Nanobody variants against a Streptomyces HicA family toxin

The starting design is a 119-residue nanobody (VHH) modelled against a HicA family toxin from a Streptomyces type II toxin-antitoxin system. All structures and outcomes here are computed predictions, and none comes from an experiment.

Target sequence: MATKKDLNQLKKKAEQQGFRFIESKSSHYKVFLVVTEATATQEEVLTFVCTMPSTPSEYRGLKNAKADLKRFGFVFETERKGKPKPQRSN

Starting nanobody: EVQLLESGGGEVQPGGSLRLSCAASGFTFSRHRMSWYRQAPGKQREWVSHIRASGGAYYAESVKGRFTISRDNAKNTLYLQMSSLRAEDTAVYYCARPEPGEGSASFVWGQGTLVTVKP

The two are predicted to dock like this:
């Protein structure tokens, strides 16, 4: 279940990985991916990925946005607390 | 026009290695994020890895530690070094470039190169 904290954490992690969020008037973000990085003389170029809810009351849409982010290469870096992850080291 | 041409696929045994190449033309390769995707028979195309223009690399969990993406900007070539290959890595591998735009998400795709890992 998504909360406002979960939404903000997702947004922050995605921004670190080259996604951009532009707020819309309909309580949603437009989510873009940086496809061409900026240089000293040229601006970055974006491609549209999806829309994402900006409030917890629309958490159904957040699941869809997570799927779209993963399709465009978003990597979840944090494991949920709970059961240990199987180890591959020997 | 933008063109992407994959090569380097083939048949290998489990645990084997292959290096895929993608020759790119028609755009400023050195500024562009580039990706590898793959599609196994009967499955949806899935993201494998991408590399930023700055060289930062990201991997799907299923291939992390076994695959290495790299680029040679002087040769306009993207690479995927695959090691410790498994049967589940069998797929057609596609070089991909996300297209700029605000409409719907789209990519330029290569024709693909087949990787078969035989048991």

Numbering is sequential along each chain and follows no antibody scheme. CDR1 lies along a target strand and the loop after it, with binder Arg33 and Arg31 pairing backbone to backbone with target Val35 and Glu37, respectively. In CDR2, Arg52 forms a salt bridge with target Glu37, and Tyr58 rests against target Gln17 and Val75. Framework Trp47 covers target Gly73 and Val75. CDR3 reaches across target Val35, Val45 and Phe72, while its Gly101 makes main-chain hydrogen bonds with target Leu46 and Phe48.

Each mutant is compared with the parent sequence, meaning the best design up to that point.

1. Arg33→Tyr in CDR1 scores level with the parent sequence and is not kept. The tyrosine preserves the backbone pairing with target Val35 and trades arginine's hydrogen bonds to the target's Gln17 and Val34 backbone for a bond to that of Phe72. Binder Arg31 and Arg52 also lose hydrogen bonds, so gains and losses may cancel.

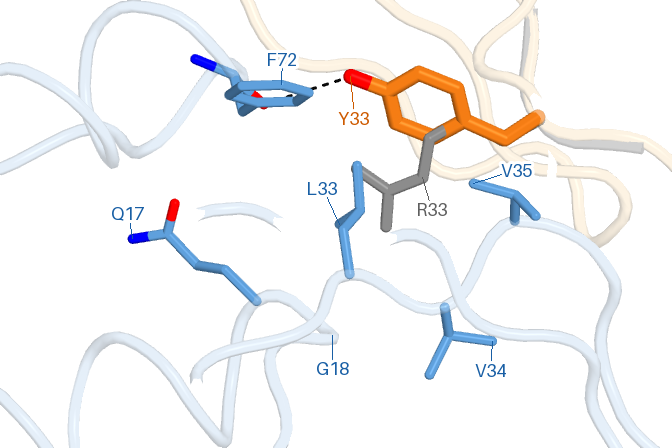
Arg33→Tyr, with the old side chain in gray, the new one in orange, and target residues including Gln17, Val35 and Phe72 in blue. Here and below, any dashes link polar atoms that lie close in one sampled model; a bond that most other predictions lack is treated as absent in the text.

2. Phe107→Leu in CDR3 leaves predicted binding about the same, so Phe107 stays. Either side chain leans on Phe72 in a target helix, which suggests that this hydrophobic contact does not require an aromatic ring.

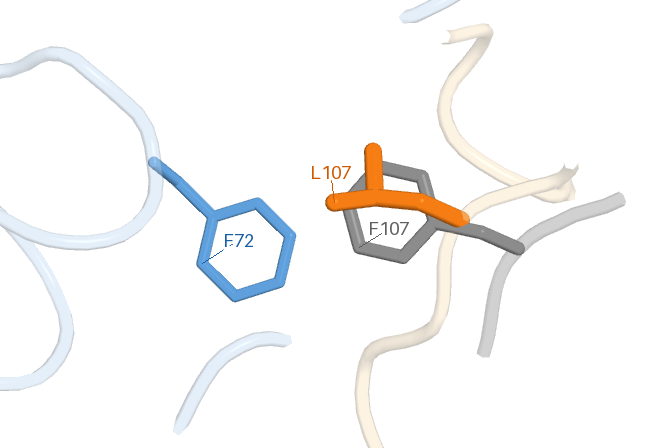
Phe107→Leu beside target Phe72.

3. Tyr58→Trp in CDR2 scores neither above nor below the parent sequence. The larger ring retains target Gln17 and Val75 and extends to Gln87 and Arg88. The extra reach brings no predicted benefit, and the substitution is dropped.

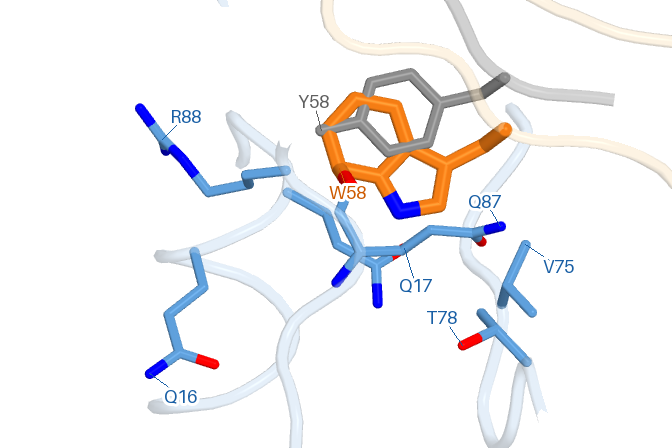
Tyr58→Trp with target Gln17, Val75, Gln87 and Arg88.

4. Ser104→Ala in CDR3 is predicted to be neutral and is set aside. The serine only grazes target Phe48 and the alanine has no lasting contact, so the hydroxyl probably contributes little.

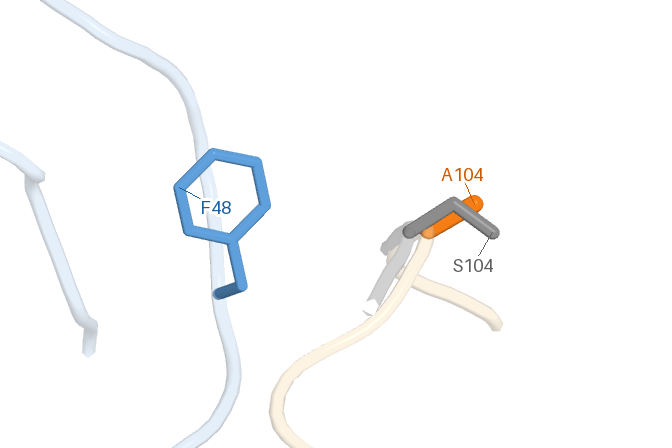
Ser104→Ala near target Phe48.

5. Tyr58→Gly scores about the same as the parent sequence, which is retained. Removing the ring gives up target Gln17 and Val75, and binder His50 loses its contact with target Gly73. The contacts do not explain why these losses are tolerated.

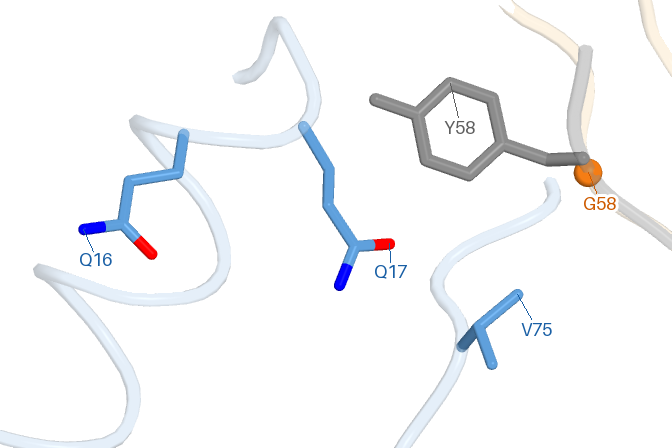
Tyr58→Gly with target Gln16, Gln17 and Val75.

6. Tyr58→Asn makes no clear difference to predicted binding and is not carried forward. The small amide still meets target Val75 but no longer reaches Gln17. Together with tryptophan and glycine, it suggests that size matters little here.

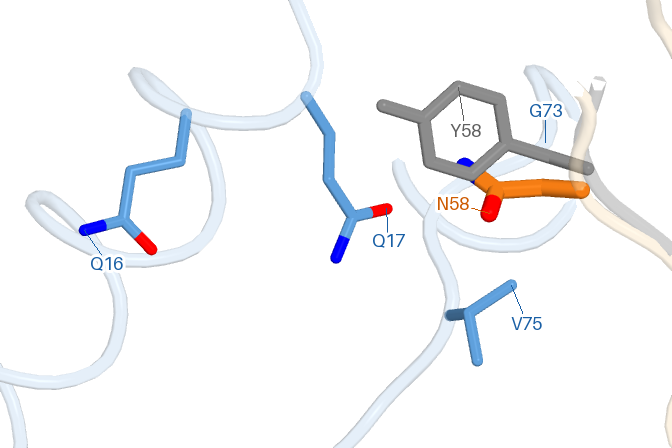
Tyr58→Asn among target Gln16, Gln17, Gly73 and Val75.

7. Ser104→Asp ties with the parent sequence, so the serine remains. The aspartate finds no stable partner on the target, and its charge presumably stays in contact with water.

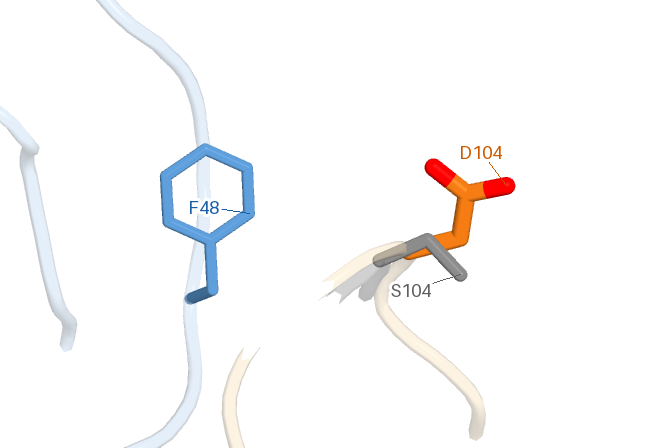
Ser104→Asp near target Phe48.

8. Pro100→Glu in CDR3 is predicted neither to boost nor to diminish binding, and is not adopted. The glutamate stays against target Val45 and exchanges proline's contact with Val35 for a hydrogen bond to Thr36. Binder His32 and Arg33 lose hydrogen bonds to the target backbone, which may offset the new one.

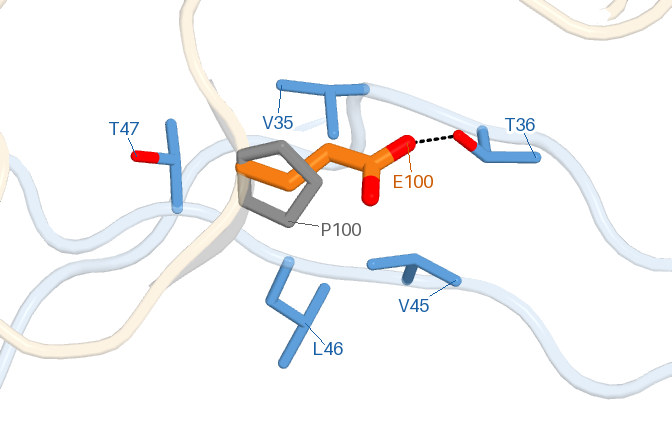
Pro100→Glu with target Val35, Thr36 and Val45.

9. Tyr59→Ala in CDR2 scores on a par with the parent sequence, and Tyr59 is kept. Both residues merely brush target Val75, as fits a position at the rim of the interface.

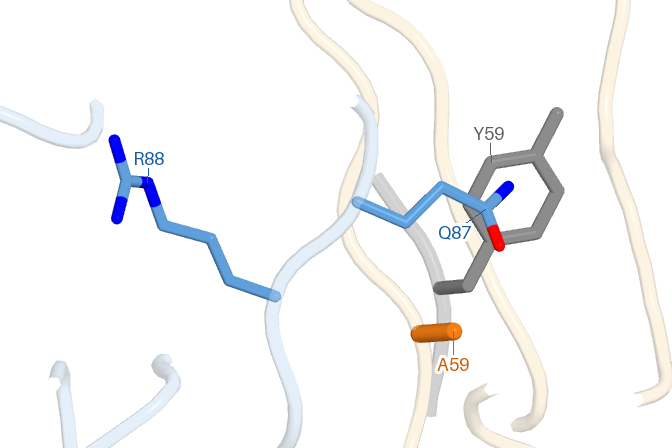
Tyr59→Ala with target Gln87 and Arg88.

10. Tyr58→His leaves predicted binding essentially unchanged and is discarded. The imidazole lies against target Gln17 and Val75, as tyrosine does. Since neither keeping nor removing these contacts shifts the outcome, position 58 appears permissive.

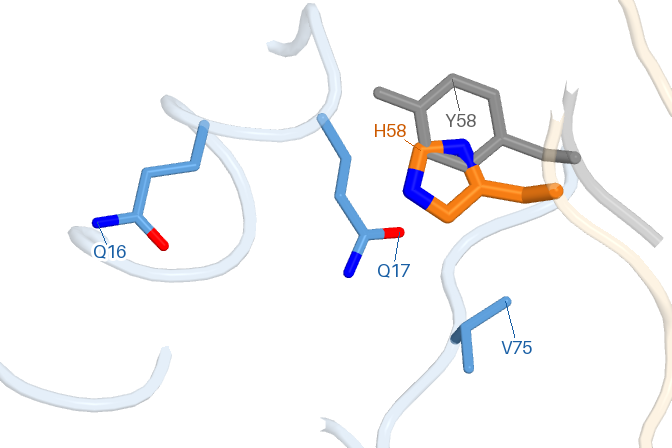
Tyr58→His beside target Gln16, Gln17 and Val75.

11. Gly101→Arg in CDR3 comes out even with the parent sequence, so glycine stays. The main chain remains paired with target Phe48 but loses its bond to Leu46 and gains one to Thr47. These contacts use the binder's backbone, which may be why a long side chain is accepted without helping.

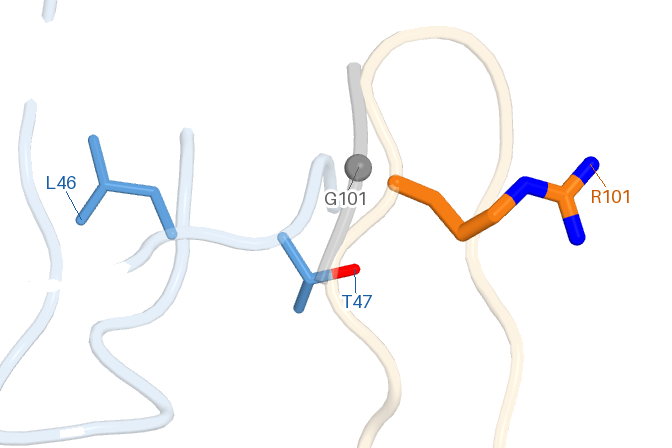
Gly101→Arg next to target Leu46 and Thr47.

12. His32→Met in CDR1 has no appreciable effect on predicted binding and is not retained. Methionine lies against target Val35 and Thr36 but lacks histidine's hydrogen bond to the Val35 backbone. This looks like an even trade of a polar bond for packing.

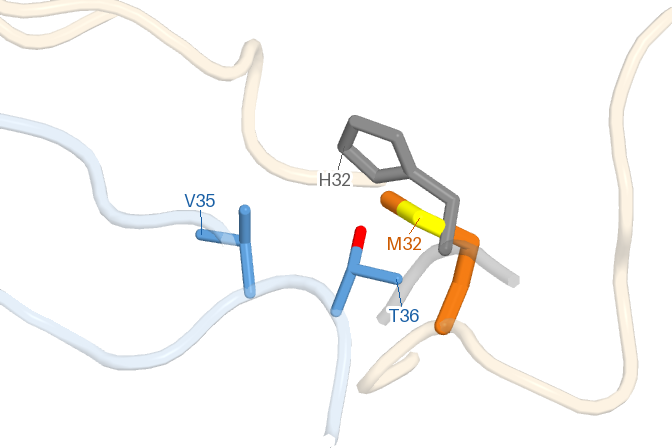
His32→Met with target Val35 and Thr36.

13. Glu102→Gly in CDR3 scores much like the parent sequence, which again stands. The contact with target Phe32 disappears, leaving a glancing approach to Phe48, while binder Pro98 picks up target Leu33. A charged side chain against an aromatic ring may have been worth little.

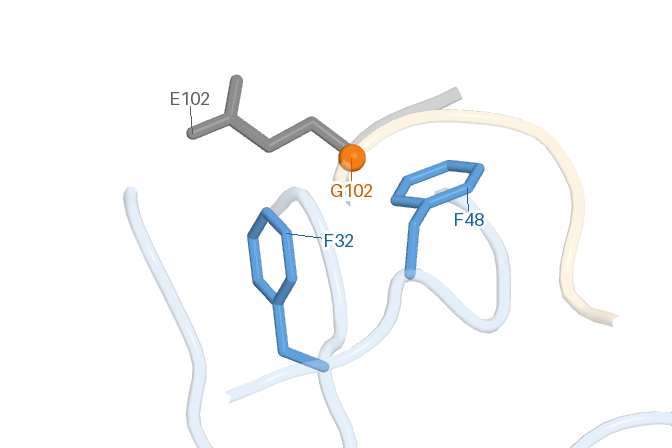
Glu102→Gly with target Phe32 and Phe48.

14. Gly103→Tyr in CDR3 is predicted to boost binding, and this mutant becomes the parent sequence. The contacts do not account for the gain: tyrosine, like glycine, only skims target Phe48, and binder Pro100 loses its contact with target Val35. Replacing a flexible glycine could steady the loop, but that is conjecture.

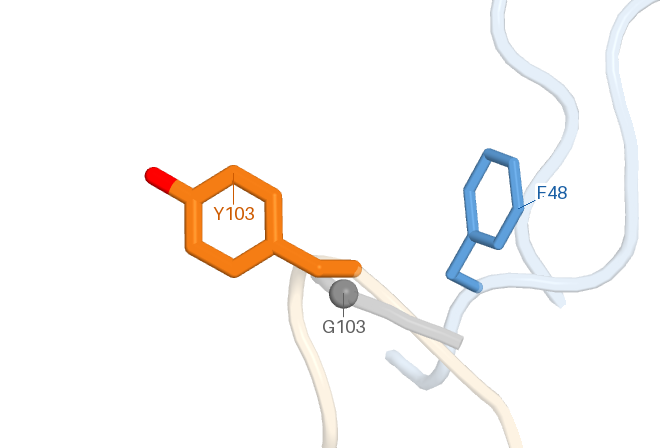
Gly103→Tyr near target Phe48.

15. Arg33→Leu scores above the Tyr103 parent sequence and is carried forward. The binder's new leucine keeps the backbone pairing with target Val35 and sits against target Leu33 and Val35, as arginine does in that parent. Arginine's hydrogen bonds to the target's Gln17 and Val34 backbone go, along with some contacts of binder Arg31. A compact nonpolar side chain plausibly suits this aliphatic patch better than a charge that must shed water. Tyrosine, bulkier and partly polar, is neutral here, although it was tried without Tyr103.

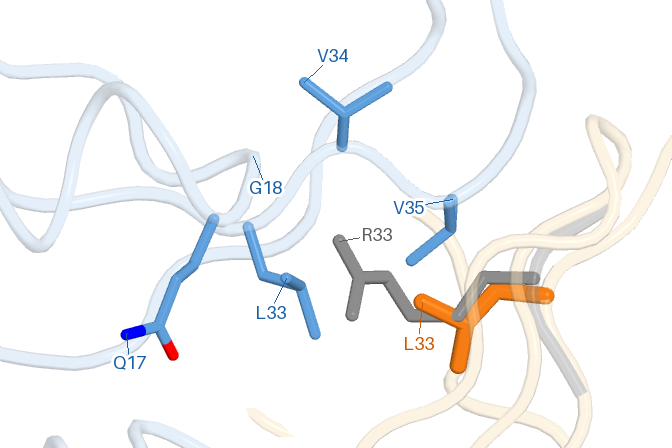
Arg33→Leu with target Gln17, Leu33, Val34 and Val35.

16. Pro98→Ile in CDR3 boosts predicted binding over the parent sequence carrying Leu33 and Tyr103, and is kept. Proline meets only target Val35, whereas isoleucine also reaches Thr47 and Phe72. The branched side chain probably fills the space between the target's strands and helix more fully, outweighing the loss of contact between binder Leu33 and target Leu33.

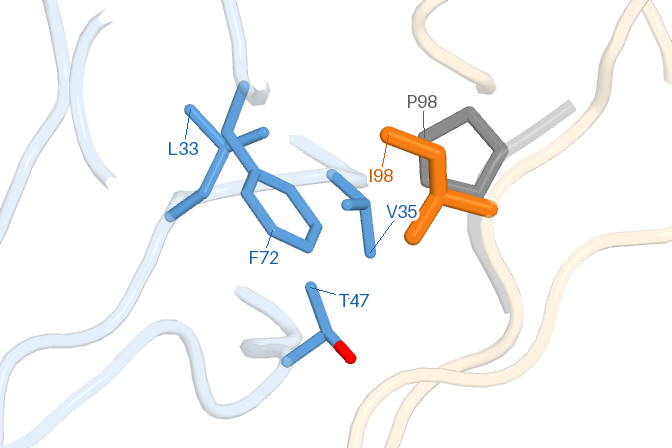
Pro98→Ile among target Leu33, Val35, Thr47 and Phe72.

The best design of the series is Arg33→Leu + Pro98→Ile + Gly103→Tyr. It scores far above the starting design, and its interface is predicted with confidence.

Final nanobody: EVQLLESGGGEVQPGGSLRLSCAASGFTFSRHLMSWYRQAPGKQREWVSHIRASGGAYYAESVKGRFTISRDNAKNTLYLQMSSLRAEDTAVYYCARIEPGEYSASFVWGQGTLVTVKP

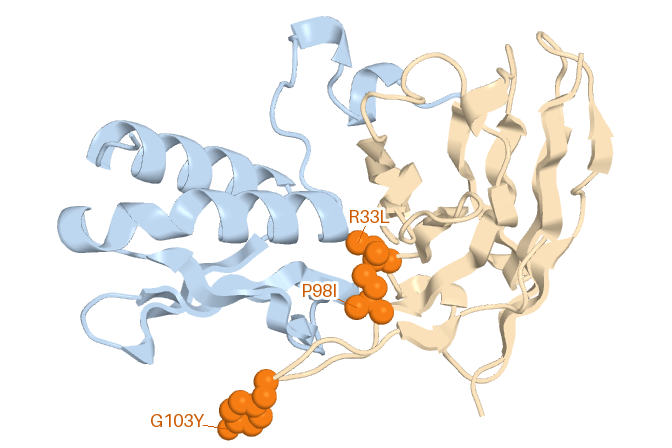
The whole final complex, with the target in pale blue, the binder in pale orange and the side chains that differ from the start as orange spheres.

So what does this target want? The predictions favor nonpolar coverage of its Val35 and Phe72. That means a medium-sized aliphatic side chain at binder positions 33 and 98, here leucine and isoleucine, with Ala105 and Phe107 also against target Phe72. Leucine does about as well at 107. Tyrosine is favored over glycine at 103, though no direct contact explains why.

Around that center, the best model retains backbone pairing from binder Leu33 to target Val35 and from binder Gly101 to target Leu46 and Phe48. Polar groups line the edges. Binder Arg31 and Ser54 hydrogen-bond to target Glu37, and binder Arg52 now bonds to the target backbone at Gln17 and Val34, the former partners of Arg33. In the framework, Tyr37 bonds to the backbone of target Arg71 and Trp47 covers target Gly73 and Val75. Binder positions 31, 37, 47, 52 and 54 were never varied, so their importance is inferred from the structure alone.

No substitution is predicted to diminish binding clearly, so the cautions are modest. The predictions favor avoiding arginine at 33, proline at 98 and glycine at 103. They offer no reward for extra bulk at 58 or new charges at 100, 101 and 104, and they suggest that a good fit to the hydrophobic patch matters more than preserving every hydrogen bond.